An arginine on a strand of this gammaproteobacterial porin gives the binding site its character: with a second arginine on one side and an aspartate on the other, it presents a binder with both charges at close quarters. The starting design is a 66-residue minibinder with four strands and a helix. All structures and outcomes here come from computation rather than laboratory measurement.

Target sequence: MQHTKITSLPGLVLMTGALASFNAMAEEAVNSEQDDGAKSVAKEEVVETKYGGSLSLGYQTNIYHPDDHRSKRALNWNARFSATEGKLTTFITTGAYRALEDRTGDFFTDTAIGLSYSSIGKFGETGNVGISGQLTVPTSETSRKQNLNTALRLALPISLKVSDVNLSVSPRLRKNFHSYKTAGGSSLSEWIYSISAGGSYSMGDFSISASVLGGNSISYQGTRRSSFTYAGSLSGSYRATDYLSLSLSASSSGVYTDAERGTLGNIDLFDSENATYVATATFSF

Starting binder, the first reference: MAYFIEKDDDDVYREYYKDGFQVLVIPKDGKVRYYLASPGGRNPASDDYDDIMLSLSVFIDAYDRR

Modelled complex:
């Protein structure tokens, strides 16, 4: 998960207050458990709550000239705050997106509040299975206009280390809860399911990773398309300081249709002409 | 459903969706091609609008996970 420092966009004003509170809490918590070393021995048998968070700023671009309608240039920010006690993490995340082309605007994301449990099972020497769930608070204007009340999302992150490569697979399932089953004459999605898979390799402060994602949805009327959507990405990151990482990524995506059997030719995970590039700065504590 | 629809001077329509997702409707040679623009950089294109709507749903969900 990546976060960046956010500048003065309308969505950024909300997170400026959260960031300031975040820093103040971190400073106040400086070794509060060390005020009296002797007393903390017995209390260290009690699992401490550890707070964390991040703020990311991303810049997105593709290769099209600004006069081309396909040109895409945008800024985004994401903020995450979490509290971990033992294997259990509670978290809240939100963000915003600003398109930089003509006739653009600022778009708040939905806000997610969730729980994750780091391990519900292990396999082999390095294999691990976690679980997470989250609820969506419909803070985006589109979710409000579509009368989304909430969504429940479950994920089952599976990880394994082979040699120096970290591998992961994460199936996910989301159920939306709308007040109405359609909006503007179109069916709304009730269920969304997807699988992501990826690998990463770190060399000191540098890492490289690749991932793929595929998924589909089911409407409230029970309709599921025979096609599926997919994406692939390749990224490199650098830990510039203990609190700052920088990354560059490239991604490509598309839709696979089964209208022609065996037509793997319309899946292109690494089409450089159709790729989108993102530069991200993430501040973490 | 689109949150807001905008037409530019070249008859290109932009449909705005949650989290800053956009669908571009670009007419070309008597046909229409649809492009998804997303905050996460997953920007597929298709001649079939419903394929783009599928991508919108899945990529919104993946983006909300961030």
């Amino acid at each position: 998960m990546q976060h960046t420092k956010i500048t003065s966009l309308p969505g950024l004003v909300l997170m400026t207050g959260a960031l300031a509170s975040f820093n103040a809490m971190a400073e106040e918590a400086v070794n509060s458990e060390q005020d009296d070393g002797a007393k903390s021995v017995a209390k260290e048998e009690v699992v401490e709550t550890k707070y964390g968070g991040s703020l990311s700023l991303g810049y997105q671009t593709n290769i099209y000239h600004p006069d081309d309608h396909r040109s895409k240039r945008a800024l985004n920010w994401n903020a995450r705050f979490s509290a971990t006690e033992g294997k259990l993490t509670t978290f809240i995340t939100t963000g915003a997106y600003r398109a930089l082309e003509d006739r653009t605007g600022d778009f708040f994301t939905d806000t997610a509040i969730g729980l994750s449990y780091s391990s519900i099972g292990k396999f082999g020497e390095t294999g691990n299975v976690g679980i997470s769930g989250q609820l969506t608070v419909p803070t985006s204007e589109t979710s409000r206009k579509q009368n989304l009340n909430t969504a429940l999302r479950l994920a089952l992150p599976i990880s394994l280390k082979v040699s120096d490569v970290n591998l992961s697979v994460s199936p996910r399932l989301r159920k939306n809860f709308h007040s109405y089953k359609t909006a503007g004459g179109s069916s709304l999605s009730e269920w969304i399911y997807s699988i992501s898979a990826g690998g990463s390799y770190s060399m000191g402060d540098f890492s490289i990773s690749a991932s793929v994602l595929g998924g589909n949805s089911i409407s409230y009327q029970g309709t599921r398309r025979s096609s599926f959507t997919y994406a692939g990405s390749l990224s490199g990151s650098y830990r510039a300081t203990d609190y700052l990482s920088l990354s560059l990524s490239a991604s490509s995506s598309g839709v696979y249709t089964d209208a022609e059997r065996g037509t793997l030719g319309n899946i292109d995970l690494f089409d450089s002409e159709n790729a989108t590039y993102v530069a991200t700065a993430t501040f973490s504590f | 459903m689109a949150y807001f629809i905008e037409k530019d001077d070249d008859d290109v329509y932009r449909e705005y969706y949650k989290d800053g997702f956009q669908v571009l409707v670009i007419p070309k040679d008597g046909k229409v091609r649809y492009y998804l623009a997303s905050p996460g950089g997953r920007n597929p294109a298709s001649d079939d609008y419903d394929d783009i709507m599928l991508s919108l749903s899945v990529f919104i969900d993946a983006y909300d996970r961030r």

## Variant 1: E6I and D50I

Isoleucines replace binder Glu6 and Asp50, which form salt bridges with target Arg103 and Arg225, respectively. The variant underperforms in silico. It has no reliable pose; lost charge pairing is a plausible cause, though the two replacements cannot be separated.

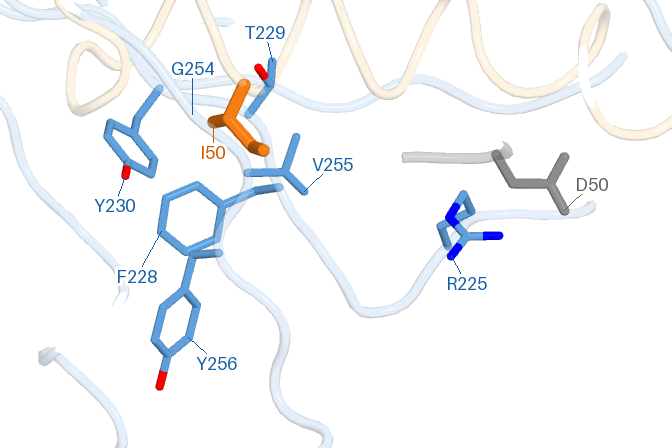
D50I laid onto the reference pose near target Arg225, Phe228 and Val255, with the old side chain gray, the new one orange and target residues blue. Here and below, any dashes link polar atoms that lie close in one sampled model; the text counts only contacts that most of the models share.

## Variant 2: D19Y and R66H

Binder Asp19, in a loop, rests against target Thr109 and hydrogen-bonds to the Asp110 backbone, while the terminal Arg66 only grazes target Asn78, Arg80 and Thr93. Replacing both gives a predicted loss. The binder cannot be placed with confidence, but Asp19 has more contacts to lose and is the likelier source.

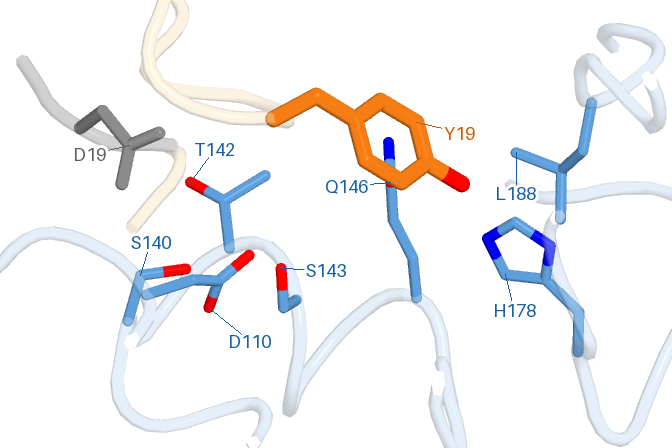
D19Y overlaid on the reference pose, near target Asp110, Ser140 and Thr142.

## Variant 3: K18E and N43S

On the binder's second strand, Lys18 pairs with target Asp110 and hydrogen-bonds to Ser143; the binder's loop residue Asn43 bonds to target Ser253 and Thr276. Together these replacements are predicted to destabilize the complex. No dependable pose emerges. A glutamate facing Asp110 would probably be repelled, and serine may be too short to reach Thr276.

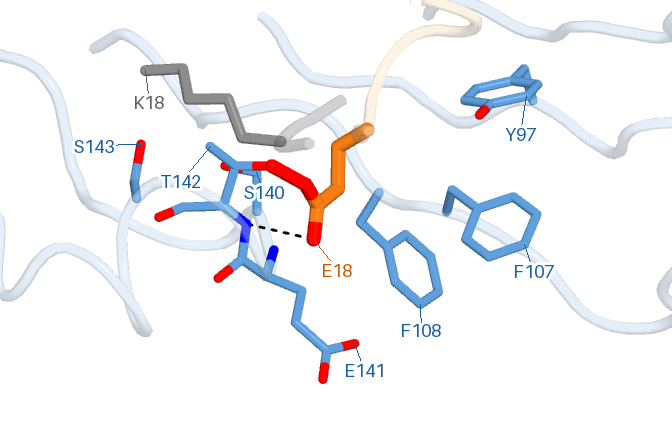
K18E with target Phe107, Thr142 and Ser143.

## Variant 4: A37Q

Glutamine replaces Ala37, which lies on the binder's fourth strand against target Lys72. This variant underperforms the reference in silico. Its placement is uncertain, and the contacts do not explain the loss.

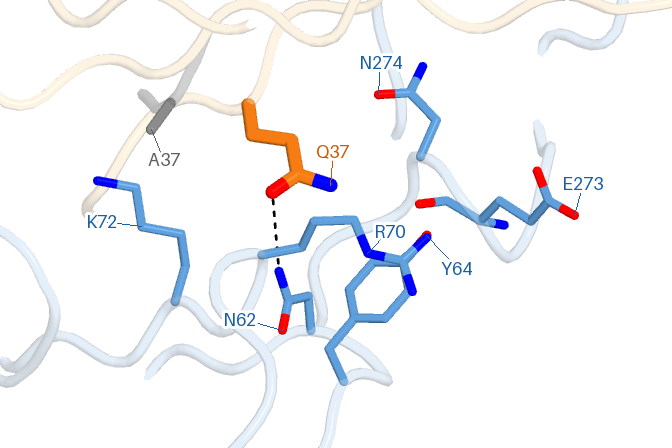
A37Q with target Tyr64, Arg70 and Lys72.

## Variant 5: R65S

At the end of the binder helix, Arg65 presses against target Arg153, positive charge beside positive charge. Exchanging it for serine brings a predicted loss. Relieving repulsion would ordinarily help, and without a trustworthy pose the result remains unexplained.

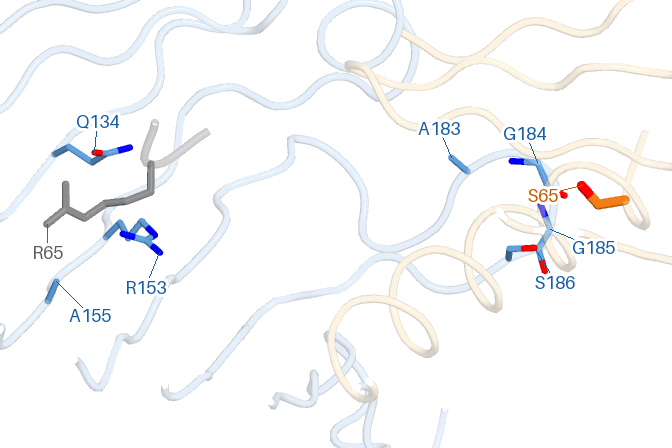
R65S laid onto the reference pose, near target Gln134 and Arg153.

## Variant 6: D19N

Asparagine keeps the shape of binder Asp19, beside target Thr109, while removing its negative charge near target Asp110. The predicted loss is large, and no convincing pose is found. The carboxylate itself seems to matter despite its acidic neighbor, although the contacts do not show why.

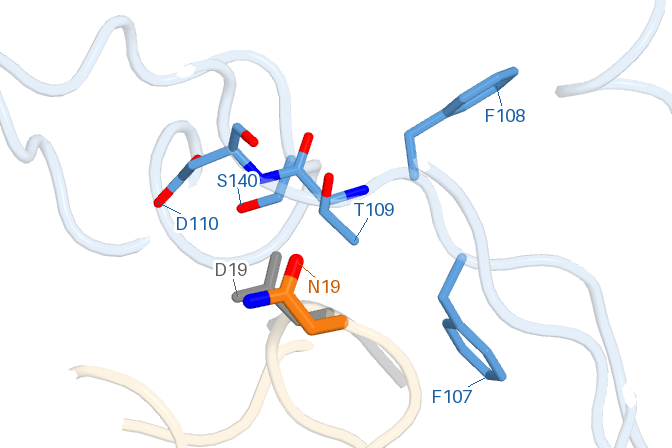
D19N overlaid on the reference pose, beside target Thr109 and Asp110.

## Variant 7: L24Y and F59I

Leu24, on the binder's third strand, brushes target His69 and Arg70. Phe59, on its helix, covers a patch formed by target Leu213, Thr229, Tyr230, Ala231 and Ser253. In silico, the double replacement underperforms. The pose is unresolved, but isoleucine may cover that patch less well than a phenyl ring, and tyrosine may be too bulky at position 24.

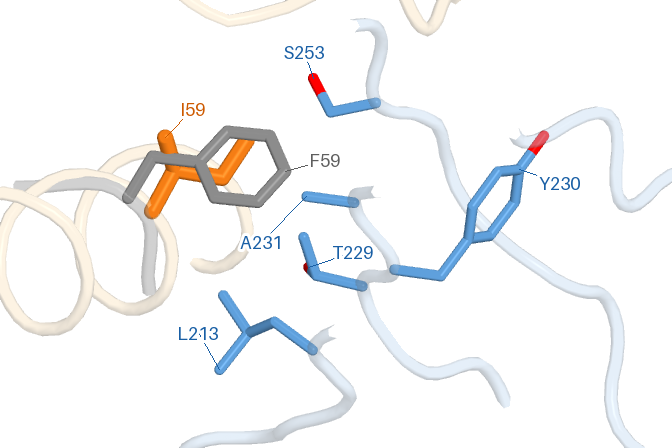
F59I with target Leu213, Thr229, Tyr230, Ala231 and Ser253.

## Variant 8: D8L

Leucine replaces Asp8, which hydrogen-bonds from the binder's first strand to target His69. The variant outperforms the starting design in silico and becomes the reference. Leu8 only skims target His69 and Asp102. Elsewhere, binder Tyr16 gains contact with target Thr104, and binder Asp10 loses its hydrogen bond to His69. The benefit may come from removing a negative charge near Asp102, or from a small resettling of the sheet.

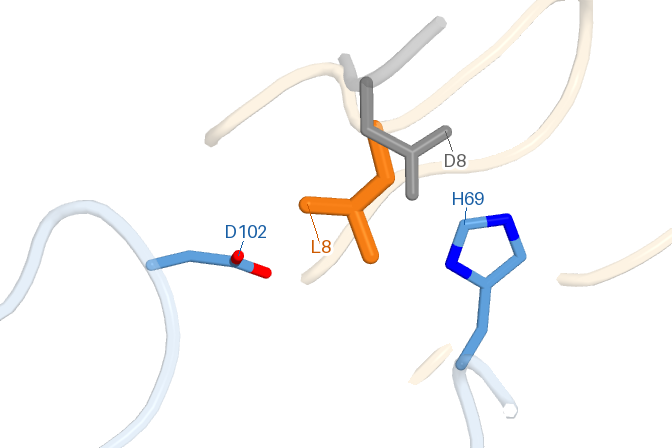
D8L with target His69 and Asp102.

## Variant 9: L24F and D61E

Binder Leu24 now sits against target His69 and Arg70. On the binder helix, Asp61 forms salt bridges with target Arg153 and Arg174, the site's central arginine, and touches Ile192. These replacements are predicted to destabilize the complex severely. With no reliable pose, either larger side chain could be responsible.

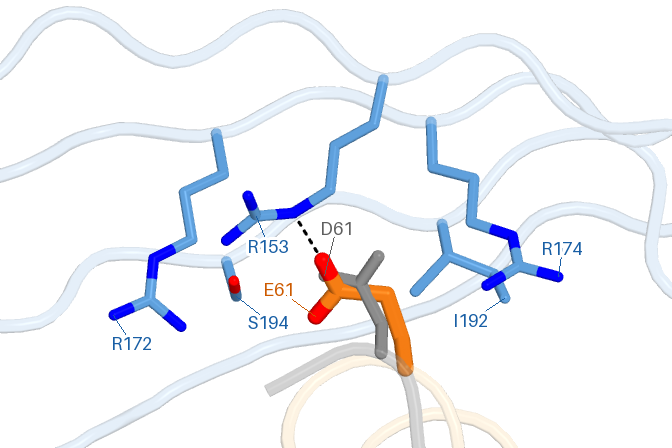
D61E, from the double replacement, with target Arg153, Arg174 and Ile192.

## Variant 10: D61E

Here only binder Asp61, the partner of target Arg153 and Arg174, is lengthened by a methylene. The result is a predicted loss. Glu61 keeps the bridge to Arg153 and gains a hydrogen bond to target Ser194, but gives up the bridge to Arg174. Aspartate appears to have the reach that suits both arginines. Since variant 9 fares worse still, Phe24 probably carries a cost of its own.

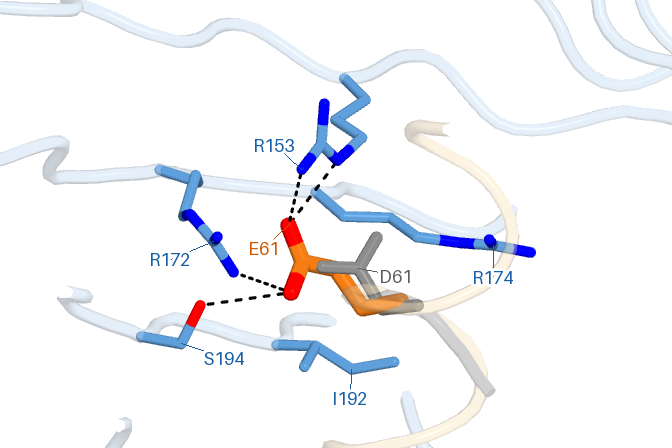
D61E with target Arg153, Arg174 and Ser194.

## Variant 11: A37Q and R65S

Two earlier replacements return together, now alongside Leu8. In the reference, binder Ala37 touches target Lys72, and binder Arg65 hydrogen-bonds to target Gln134 while lying against Arg153. The pair is predicted to stabilize the complex, and both are carried forward.

Gln37 keeps the Lys72 contact and adds a hydrogen bond to the backbone of target Arg70. Ser65 bonds to both Gln134 and Arg153, with no like charge to pay for. Binder Tyr3 meanwhile loses contact with target Lys145, and backbone hydrogen bonds from binder Lys18 to target Thr142 and binder Asp19 to target Asp110 disappear. The new bonds plausibly help, but each replacement alone underperforms on the starting design, so the benefit seems to depend on their combination, on Leu8, or on both.

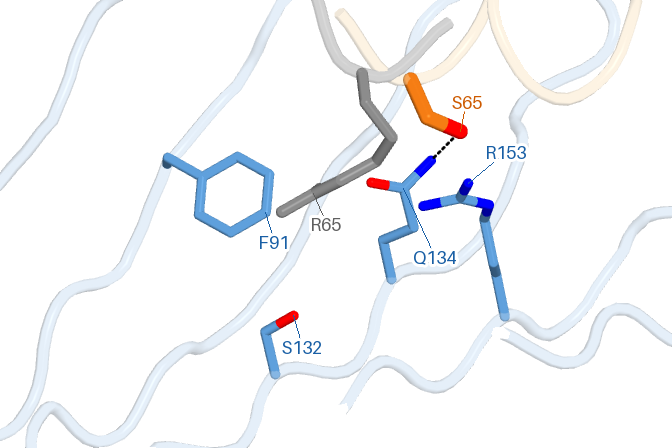
R65S with target Gln134 and Arg153.

## Variant 12: D9T and S57V

Asp9, on the binder's first strand, lightly touches target His69, and Ser57, on its helix, hydrogen-bonds to target Ser189. The prediction is essentially unchanged, so the reference stays. Thr9 remains peripheral, Val57 merely brushes target Ser189, Ile192 and Ser217, and binder Asp51 loses its bond to target Ser227. These hydrogen bonds appear dispensable, unless the replacements compensate for them.

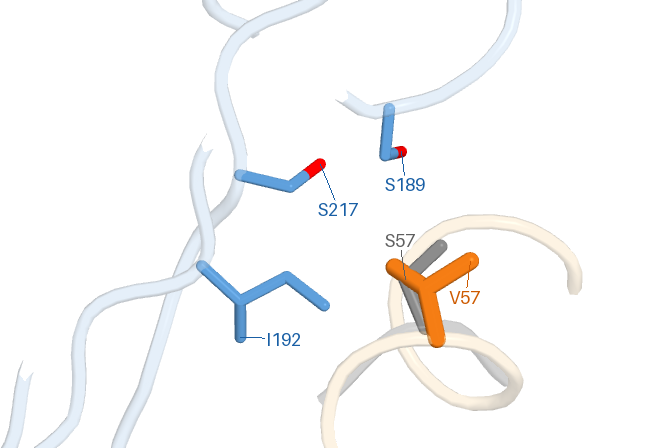
S57V with target Ser189, Ile192 and Ser217.

## Variant 13: D19L and S57L

Leucines replace binder Asp19, still against target Thr109 and near Asp110, and binder Ser57, the partner of target Ser189. A large predicted loss follows, with no credible pose. This fits the other variants lacking Asp19, although leucine's bulk at position 57 could contribute.

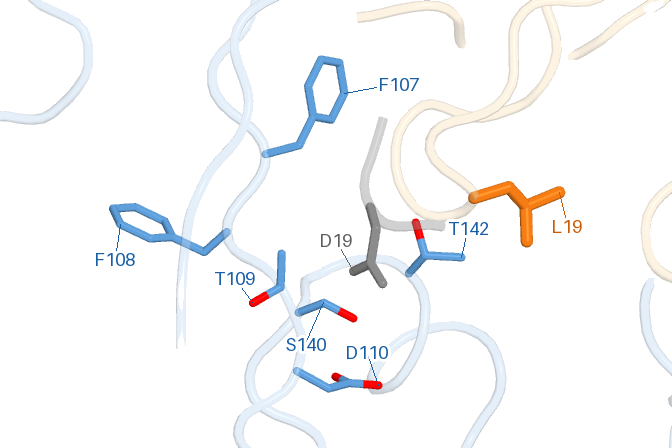
D19L laid onto the reference pose, near target Thr109, Asp110 and Thr142.

## Variant 14: Y63L and D64Y

Late in the binder helix, Tyr63 leans on target Thr109, and Asp64 lies near the like-charged target Asp110. The variant underperforms by a wide margin in silico. Its geometry is uncertain; the cause may be lost aromatic packing at 63, an ill-fitting ring at 64, or both.

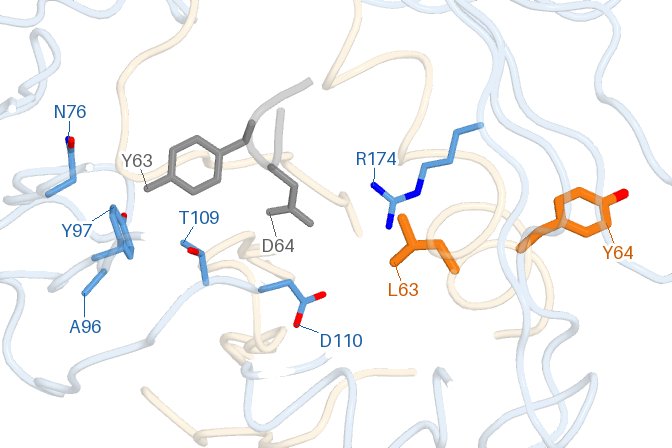
Y63L and D64Y overlaid on the reference pose, near target Thr109, Asp110 and Arg174.

## Variant 15: L24I and D64E

Both replacements are conservative: isoleucine for binder Leu24, against target His69 and Arg70, and glutamate for binder Asp64, near target Asp110. They yield a predicted gain and enter the reference. Glu64 remains close to Asp110 but forms a salt bridge with target Arg174, which Asp64 makes in the starting design and lacks in the preceding reference. Ile24 retains only the His69 contact.

Nearby, binder Asp9 settles against His69 and binder Tyr35 hydrogen-bonds to Arg70, while binder Arg14 loses its bond to the His69 backbone. Binder Lys18 is also no longer close to Arg174. Glutamate's extra reach is an attractive explanation, but neither replacement is tested alone.

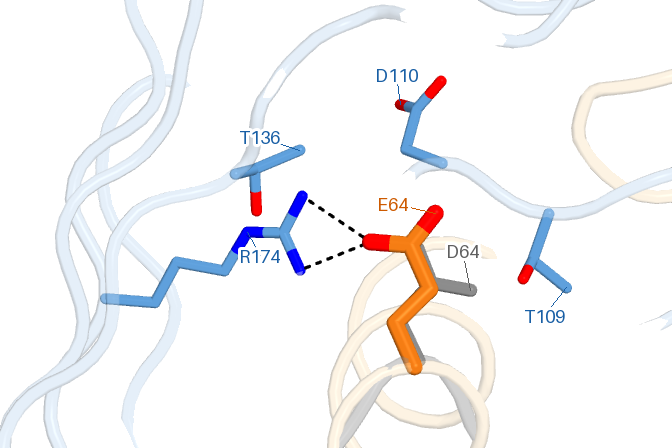
D64E with target Asp110, Thr136 and Arg174.

## What the target wants

The best design overall carries D8L, L24I, A37Q, D64E and R65S. It far outperforms the start in silico, and its interface is modelled with confidence.

Final binder: MAYFIEKLDDDVYREYYKDGFQVIVIPKDGKVRYYLQSPGGRNPASDDYDDIMLSLSVFIDAYESR

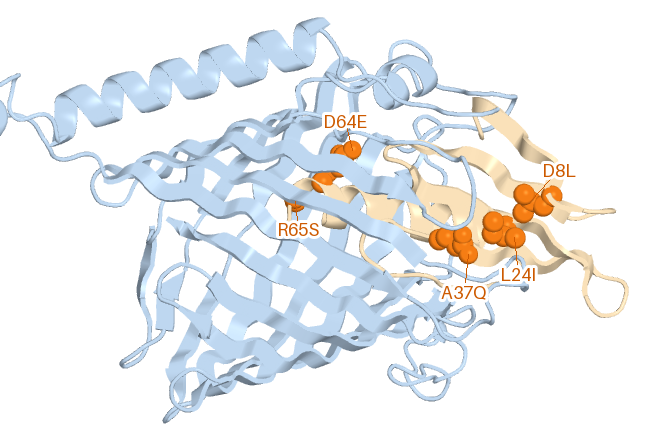
The whole final complex, with the target pale blue, the binder pale orange and side chains that differ from the start as orange spheres.

The predictions favor a binder helix that offers acids to the target's arginines: a short Asp61 for Arg153 and Arg174, a longer Glu64 for Arg174, and Asp50 and Asp51 for Arg225. Its hydrophobic face, Leu54, Val58 and the aromatic Phe59, covers the target strands around Leu213 and Thr229. Outside the helix, they favor keeping binder Lys18 opposite target Asp110, Asp19 beside target Thr109, and the loop around binder Asn43 hydrogen-bonded to the target. Among these positions, only Asp19 and Asp61 are supported by single replacements.

Near target His69 and Arg70, the favored binder has aliphatic side chains at 8 and 24 and glutamine at 37, the last accompanied by a small, polar serine at 65 beside target Arg153. The predictions argue against neutralizing Asp19 or lengthening Asp61. More tentatively, since the evidence comes from paired replacements, they also disfavor aromatic rings at 24 or 64, losing the rings at 59 or 63, removing the acids at 6 or 50, and reversing the charge at 18.